# Shaping a minibinder against a DUF2147 protein

A leucine just past a pair of glycines marks this site on a DUF2147 domain-containing protein from Hyphomicrobiales. The loop holding those glycines joins two strands, with tyrosines and basic residues nearby. Every structure and change in binding here comes from computation, not measurement.

Target sequence: MTTTLSMGAGRTGLAALAALLILGAGPASADPAGQWTTPKARVKISDCGGGLCATVIALNEPNDADGQPKVDRNNPDKAKQNRPIIGLSILTGMKPSGDQWLGRIYNPEDGRTYKAYVTEQGGALKVQGCALGGLVCKTQVWKRG

Starting binder: DFRKEFAKFVVRLRKNGYSLEEIKEQARIFAKKRVEQTGDPEEARAMRRALERFLRDVPEEEEYFGEYDEEDVDKLQ

Computed backbone of the complex, before any changes:
């Protein structure tokens, strides 16, 4: 009756688990640099002097209906409307802010620039472009590769 | 939903000539009223977070703020 409460045998594992948890804080700081697949494109994230930028390196549909390479037709600046989409930096000025990267994302489909909130989740990037102080947002998931 | 209604409210204030500081104050009132009206704690939390993000992130230069009308809000997610 007296020996049924010998529960002290498992306590040595707690110290090892606590140490691993302390070291685990580093994986959340993964650098988003590299190549990523978006819903419509492939992009490369790299340092562009004012933070990180994402540059379009390929499009799923590279040509318009006339068979010509897609250009930045909807840009509000007429001088920029004939520049190719491939080679364009659509995400710019990405800087760390807490658990996120904050920057600007340009959408060639509407010609507008949004505030970008980028979060790493499970090896993917959640890329959120928002207007009106974050009240209206469009979200994409970018997969590494 | 709340975020679209909030965005339309803000756009209307801008079109009526309210300053950014006035819009921020009206945004606090708008969100507080909706938080007090909802019975769902998760909705209340989401409303408070949307307000906090708006107050932090709305552009000081107003470039993007003034480009939107209510129709544009309906087109965004």

The binder has 77 residues, so higher numbers always belong to the target. Each step mutates the current lead, initially this starting binder, and is compared with it.

## Step 1

Problem: Binder Val11 packs against target Leu132, and Asp72 forms a salt bridge with Arg112. How does predicted binding shift, if at all, with V11S/D72K?

Solution: It shifts sharply downward, with no reliable pose. Serine gives up hydrophobic surface and lysine puts like charges together, so either could be responsible.

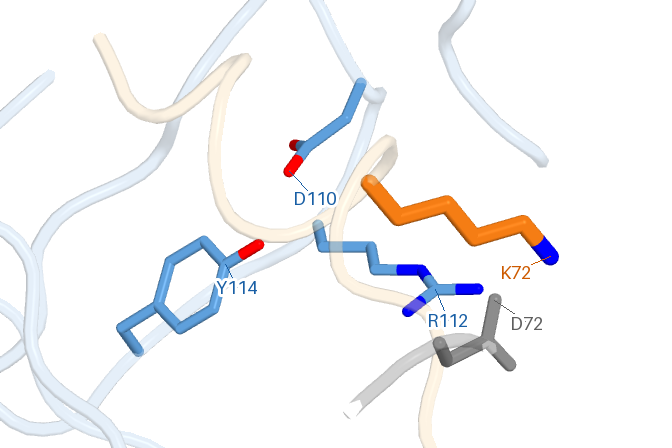
D72K laid onto the earlier pose near Asp110, Arg112 and Tyr114, with the old side chain gray, the new one orange and target residues blue. Only one of the repeated predictions is pictured each time, with dashes for its possible hydrogen bonds; the text follows the consensus of the predictions, so the two can differ.

## Step 2

Problem: Phe54 lies against Leu132, Gly133 and Leu135, with a backbone hydrogen bond to Gly133, while Asp72 pairs with Arg112. Is F54M/D72Q predicted to enhance affinity, reduce it or be neutral?

Solution: Strongly affinity-reducing, and the binder cannot be placed with confidence. Losing the ring may hurt, as may losing the acid at 72 again.

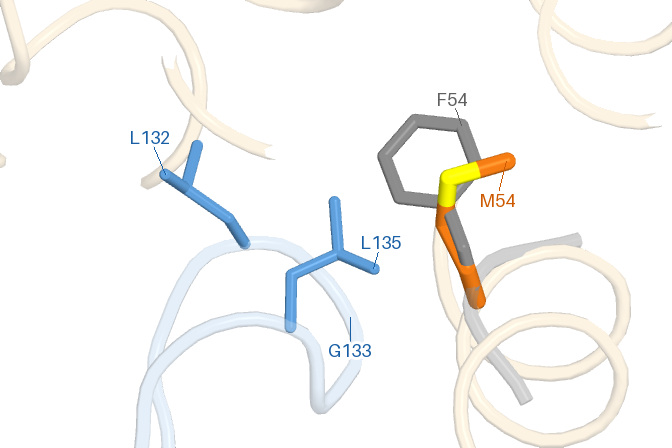
F54M beside target Leu132, Gly133 and Leu135.

## Step 3

Problem: Phe6 touches Leu135, and Leu76 touches Tyr114 and Val136. What verdict does F6L/L76F earn for predicted binding?

Solution: Favourable; binding goes up, and this becomes the current lead. Leu6 keeps its contact, while Phe76 also reaches Cys137 and Lys138. The broader ring plausibly outweighs a lost Arg53–Gln128 hydrogen bond, though neither mutation is tested alone.

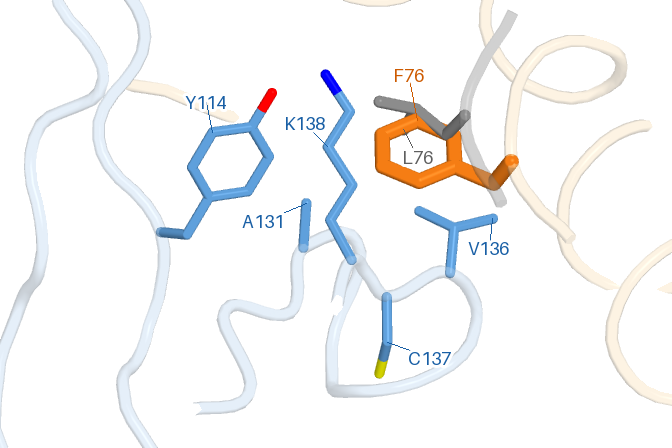
L76F among target Tyr114, Val136, Cys137 and Lys138.

## Step 4

Problem: Arg53 and Asp57 hydrogen-bond to Tyr117, Asp57 pairs with Lys115, Tyr64 touches Thr113, and Phe76 covers Tyr114 and Val136 through Lys138. Which way does R53L/D57Q/Y64H/F76N move modelled binding, if either?

Solution: Far downward, leaving no dependable pose. A salt bridge and the ring at 76 go together, so the blame cannot be divided.

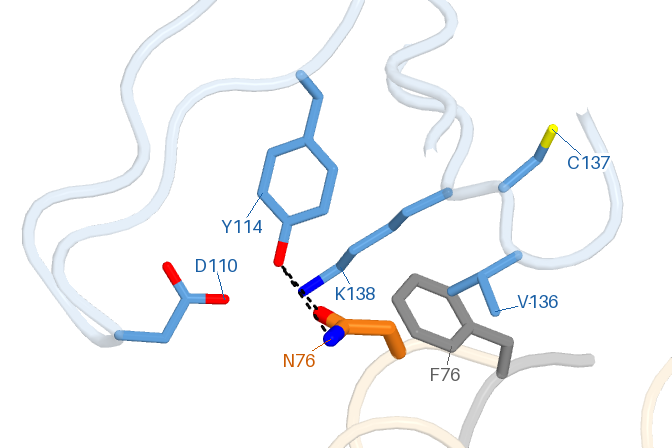
F76N near target Tyr114, Val136, Cys137 and Lys138.

## Step 5

Problem: Ala7 touches Leu135, Arg53 meets Tyr117 and Gly134, Asp57 pairs with Lys115, and Glu63 has no steady partner. How would you classify the predicted affinity effect of A7W/R53E/D57A/E63D?

Solution: Heavily reducing, with no convincing complex. Tryptophan may crowd Leu135, while the polar side loses one charge and has another reversed.

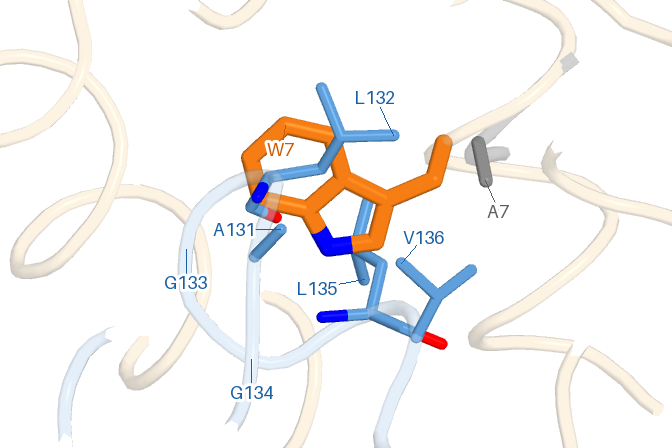
A7W laid onto the earlier pose beside target Leu132, Leu135 and Val136.

## Step 6

Problem: Arg56 grazes Tyr117, Asp57 pairs with Lys115, Glu67 has a backbone hydrogen bond with Arg112, and Tyr68 packs on Arg112, Ala131 and Leu132. What is the computed verdict on R56W/D57N/E67Q/Y68D?

Solution: Very unfavourable; binding falls and the pose is uncertain. Neutralizing Asp57 and replacing a packing ring with an acid are both plausible causes.

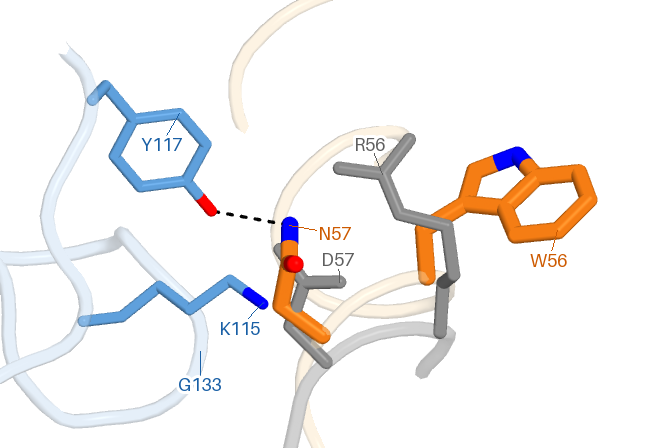
D57N and R56W near target Lys115, Tyr117 and Gly133.

## Step 7

Problem: Ala7 rests on Leu135, and Arg53 hydrogen-bonds to Tyr117 and packs on it and Gly134. Does A7M/R53L shift predicted binding?

Solution: It shifts steeply downward, without a trustworthy pose. Methionine may be too large at 7, and leucine cannot supply the side-chain hydrogen bond at 53.

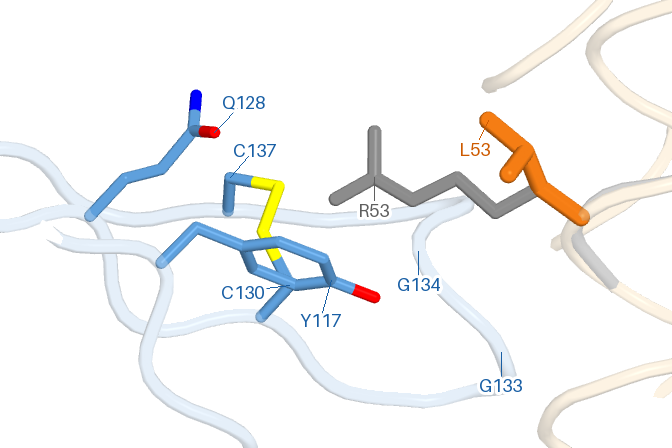
R53L laid onto the earlier pose near target Tyr117, Gln128 and Gly134.

## Step 8

Problem: Phe54 touches Leu132 and Leu135 and bonds to Gly133 through its backbone, while Arg56 only brushes Tyr117. Classify F54W/R56H by predicted affinity: enhancing, reducing or neutral?

Solution: Neutral, so the current lead stays. Trp54 hydrogen-bonds to the Leu132 backbone and packs on Gly133 and Leu135, His56 has no steady contact, and Arg53 and Asp57 lose some packing. Another large aromatic seems acceptable at 54.

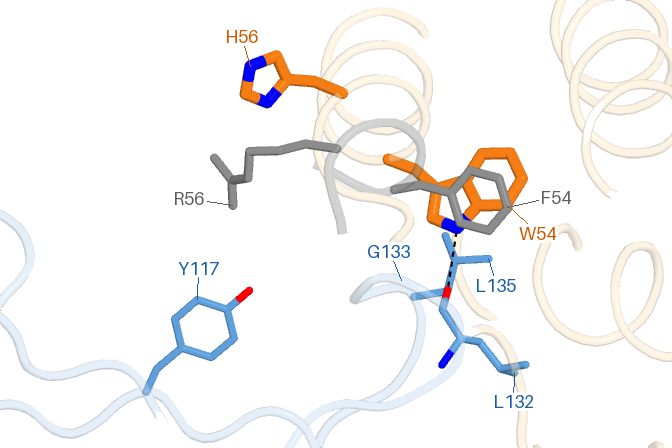
F54W and R56H with target Tyr117, Leu132, Gly133 and Leu135.

## Step 9

Problem: Arg53 bonds to Tyr117, Glu61 touches Ala131 and bonds to the Leu132 and Gly133 backbone, Phe65 packs on Leu132, and Phe76 covers the Val136 patch. What verdict would you expect for R53I/E61L/F65M/F76A?

Solution: Very unfavourable; predicted binding drops and no pose is well supported. Two polar side chains and two rings vanish at once, probably weakening several anchors.

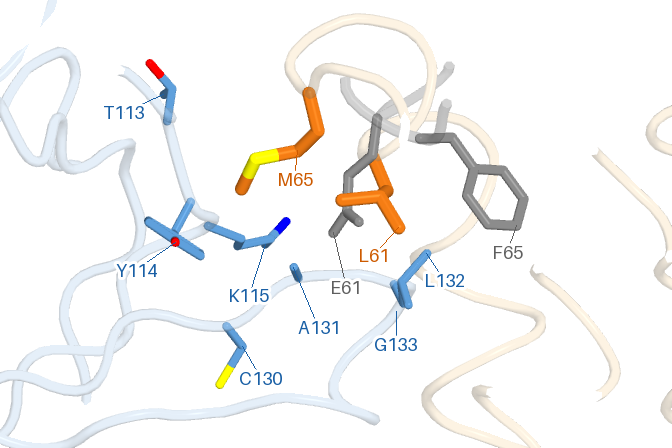
E61L and F65M near target Ala131, Leu132 and Gly133.

## Step 10

Problem: Val58 grazes Gly133, Phe65 packs on Leu132, Glu67 has a backbone hydrogen bond with Arg112, and Val73 skims Leu132 and Val136. How does computed binding respond to V58I/F65L/E67D/V73I?

Solution: It shifts upward, and all four mutations enter the current lead. Ile58 packs on Leu132 and Gly133, and Ile73 on Val136. Leu65 and Asp67 make only light contact, and Val11 leaves Leu132. Each isoleucine's extra carbon may fill a gap, though the credit is shared.

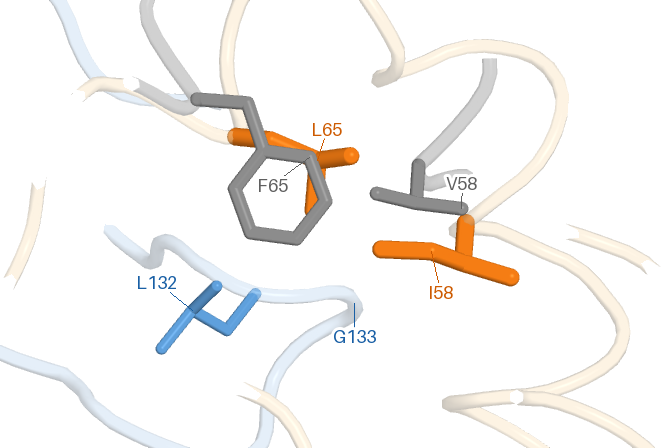
V58I and F65L beside target Leu132 and Gly133.

## Step 11

Problem: Arg56 lightly touches Tyr117, and Glu60 forms a salt bridge with Lys115. Which class of predicted affinity effect fits R56T/E60R?

Solution: Neutral, and it is not kept. Neither new residue holds a contact, but Glu61 gives up its Gly133 bond and pairs with Lys115, while Leu65 settles on Leu132. A neighbouring acid apparently covers for Glu60.

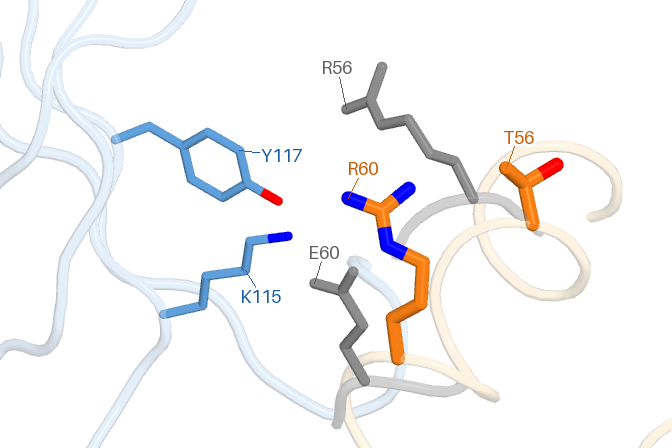
E60R and R56T near target Lys115 and Tyr117.

## Step 12

Problem: Arg53 packs on Tyr117 and Gly134 and bonds to Gln128, while Phe76 meets Tyr114, Val136, Cys137 and Lys138. What is the verdict on R53I/F76W for modelled binding?

Solution: Unfavourable; binding goes down. Trp76 keeps those partners and adds Ala131, but Ile53 only skims Tyr117 and Gly133. The loss at 53 is the likelier cause, although tryptophan is not tested separately.

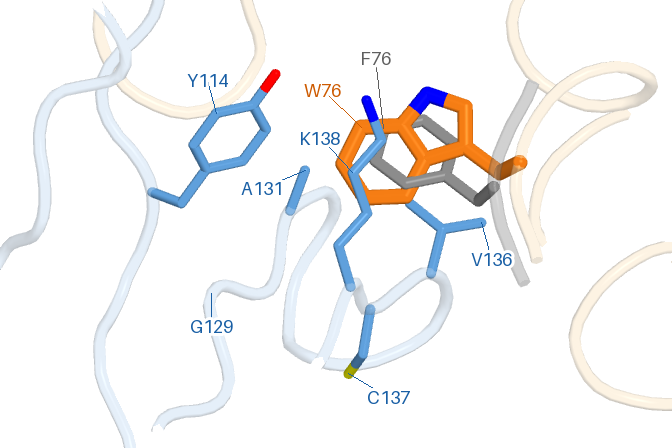
F76W among target Tyr114, Ala131, Val136, Cys137 and Lys138.

## Step 13

Problem: Ala7 sits against Leu135, and Phe76 lies across Tyr114 and Val136 through Lys138. Where does A7L/F76Y take predicted binding?

Solution: A long way down, and the pose moves. Leu7 touches Leu135 and Val136, Tyr76 has no steady contact, and Phe54 loses its backbone bond to Gly133. Bulk at 7 may displace the binder, or the added hydroxyl may suit the patch poorly.

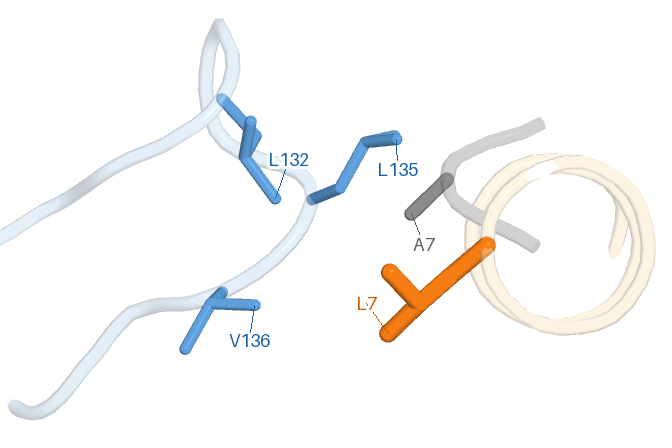
A7L beside target Leu132, Leu135 and Val136.

## Step 14

Problem: Phe54 covers Leu132, Gly133 and Leu135, Tyr64 touches Arg104, Ile73 touches Val136, and Phe76 spans its patch. Is F54S/Y64Q/I73V/F76I expected to enhance affinity, reduce it or be neutral?

Solution: Strongly affinity-reducing. Ser54 loses Leu132, Gln64 has no steady partner, Val73 makes only glancing contact, and Ile76 misses Cys137 and Lys138. Thinner packing throughout probably explains the fall.

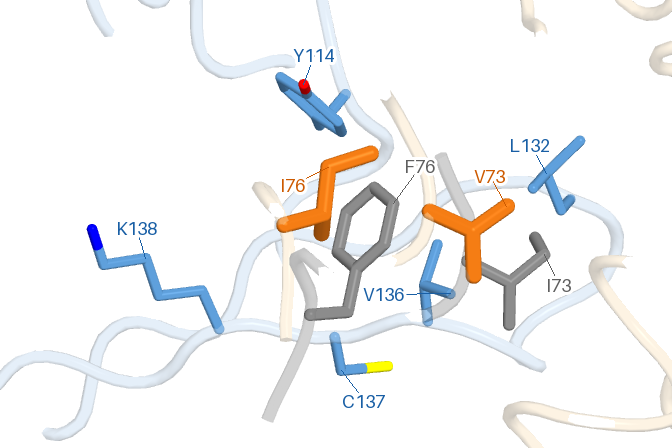
F76I and I73V near target Tyr114, Leu132, Val136 and Lys138.

## Step 15

Problem: Arg3 packs on Leu135, and Asp67 brushes Arg112. What verdict does the prediction give R3V/D67V?

Solution: Unfavourable; binding declines. Val3 retains Leu135 and Val67 packs on Arg112, but Phe54, Asp57 and Ile58 all stop packing on Gly133. A looser fit at the loop may matter, as may losing an acid near Arg112.

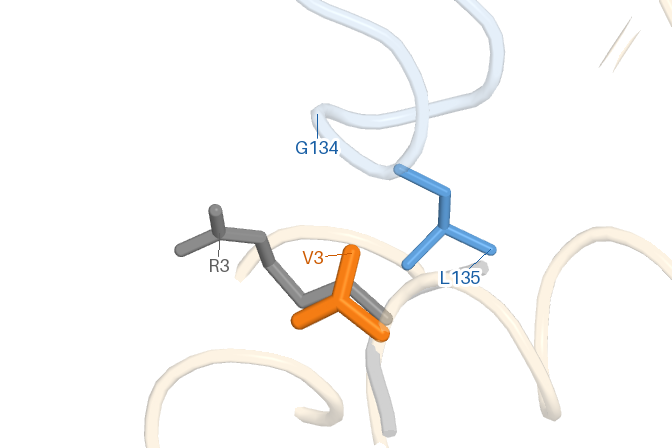
R3V beside target Gly134 and Leu135.

## Step 16

Problem: Phe54 packs on Leu132, Gly133 and Leu135, and both it and Glu61 bond to the Gly133 backbone. How, if at all, does F54R/E61W shift predicted binding?

Solution: It shifts downward. Arg54 bonds to and packs on Gly134 instead, and Trp61 rests on Gly133 without a hydrogen bond. Tyr64 gains contacts, but these apparently cannot offset the lost leucine packing and a broken Asp57–Lys115 salt bridge.

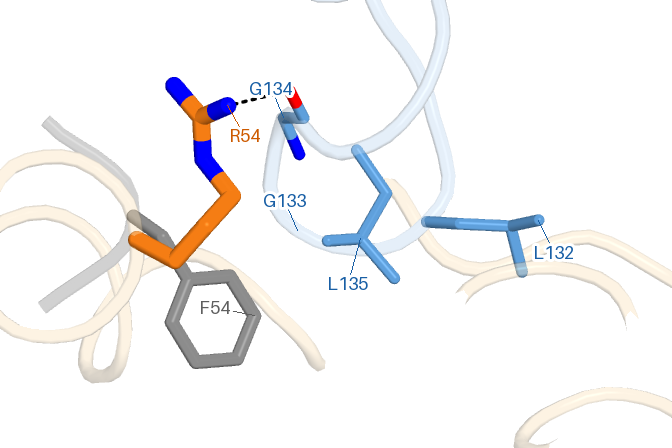
F54R near target Leu132, Gly133, Gly134 and Leu135.

## Step 17

Problem: Ala31 has no steady target contact, while Arg53 packs on Tyr117 and Gly134 and bonds to Gln128. How would you classify A31V/R53K for predicted affinity?

Solution: Affinity-enhancing, and it becomes the current lead. Lys53 hydrogen-bonds to Tyr117, Glu61 gains Ala131, and Tyr64 gains Thr113 and Tyr114, though Phe54 and Tyr68 lose some packing. Lysine may fit better while remaining a hydrogen-bond donor. Val31 stays off the target but could help through the binder's fold.

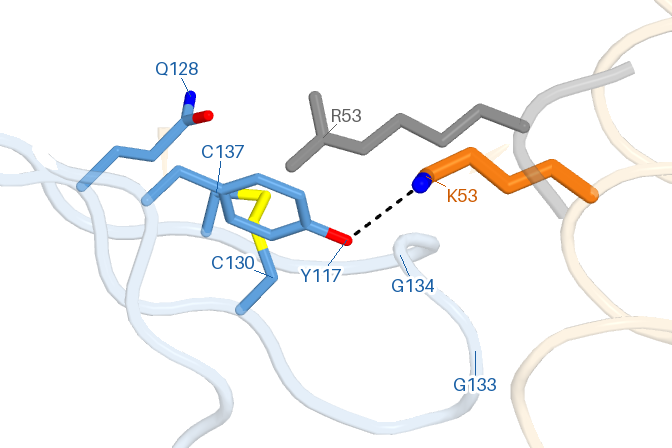
R53K near target Tyr117, Gln128 and Gly134.

## Step 18

Problem: Neither Glu5 nor Asp40 makes steady contact with the target. What is the verdict on E5S/D40N for computed binding?

Solution: Unfavourable; binding weakens. Both positions remain off the interface, yet the Glu63–Arg104 salt bridge and Tyr64–Tyr114 packing disappear. Local contacts do not explain this, though less negative charge might suit a basic site less well.

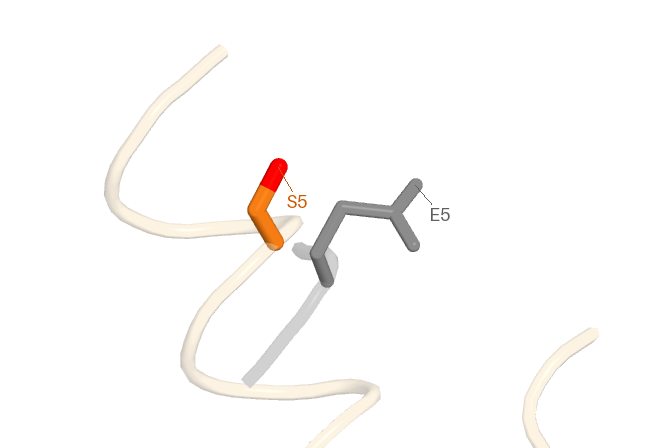
E5S, with no target residue close enough to draw.

## Step 19

Problem: Phe54 packs on Leu132 and Leu135, Asp57 and Glu60 pair with Lys115, and Tyr68 lies against Arg112. Which way does predicted binding go with F54S/D57E/E60D/Y68L?

Solution: It shifts downward. Ser54 bonds to the Leu132 backbone and touches Leu135, Glu57 keeps the salt bridge and bonds to Tyr117, and Leu68 still meets Arg112. However, Asp60 hardly reaches Lys115, and the Glu63–Arg104 pair breaks. New hydrogen bonds seemingly cannot make up for lost rings and salt bridges.

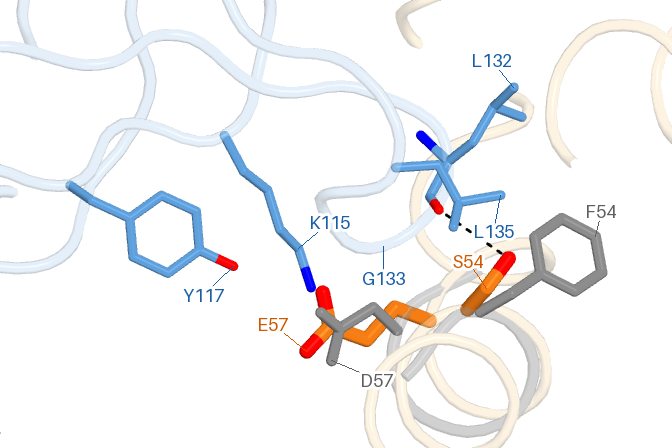
D57E and F54S with target Lys115, Tyr117, Leu132 and Leu135.

## What the target wants

The best design comes from step 17 and carries F6L/A31V/R53K/V58I/F65L/E67D/V73I/L76F. Its interface is confidently modelled, and its predicted binding is far better than the starting binder's.

Final binder: DFRKELAKFVVRLRKNGYSLEEIKEQARIFVKKRVEQTGDPEEARAMRRALEKFLRDIPEEEEYLGDYDEEDIDKFQ

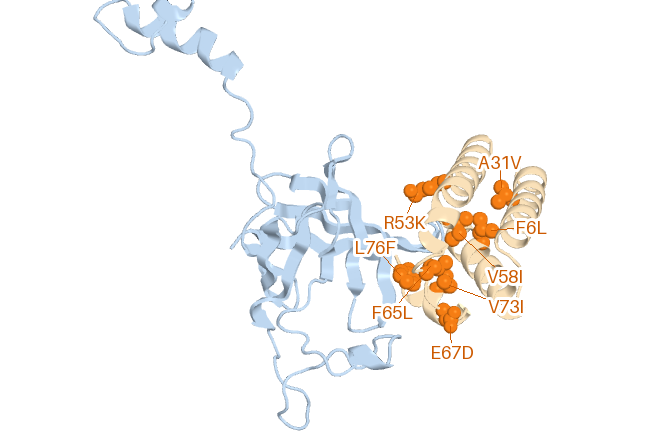
The whole final complex, with the target pale blue, the binder pale orange and side chains that differ from the start as orange spheres.

The predictions favor close hydrophobic packing around target Leu132 through Val136, using an aromatic at binder position 54, isoleucines at 58 and 73, and a small residue at 7. Phenylalanine is preferred at 76, where it spans Tyr114, Val136, Cys137 and Lys138.

Around that core, they favor lysine at 53 for Tyr117, glutamate at 61 for the loop backbone, and tyrosines at 64 and 68 against Arg104 and Arg112. Acids suit the target's positive charges: Asp57 and Glu60 for Lys115, Glu63 for Arg104, and Asp72 for Arg112. Of these, Glu60 appears replaceable when a neighbour takes over.

The changes to avoid are bulk at 7, aliphatic or acidic residues at 53, loss of the ring at 54 or 76, and loss of the acid at 57 or 72. Because every step combines mutations, these single-position preferences remain inferences.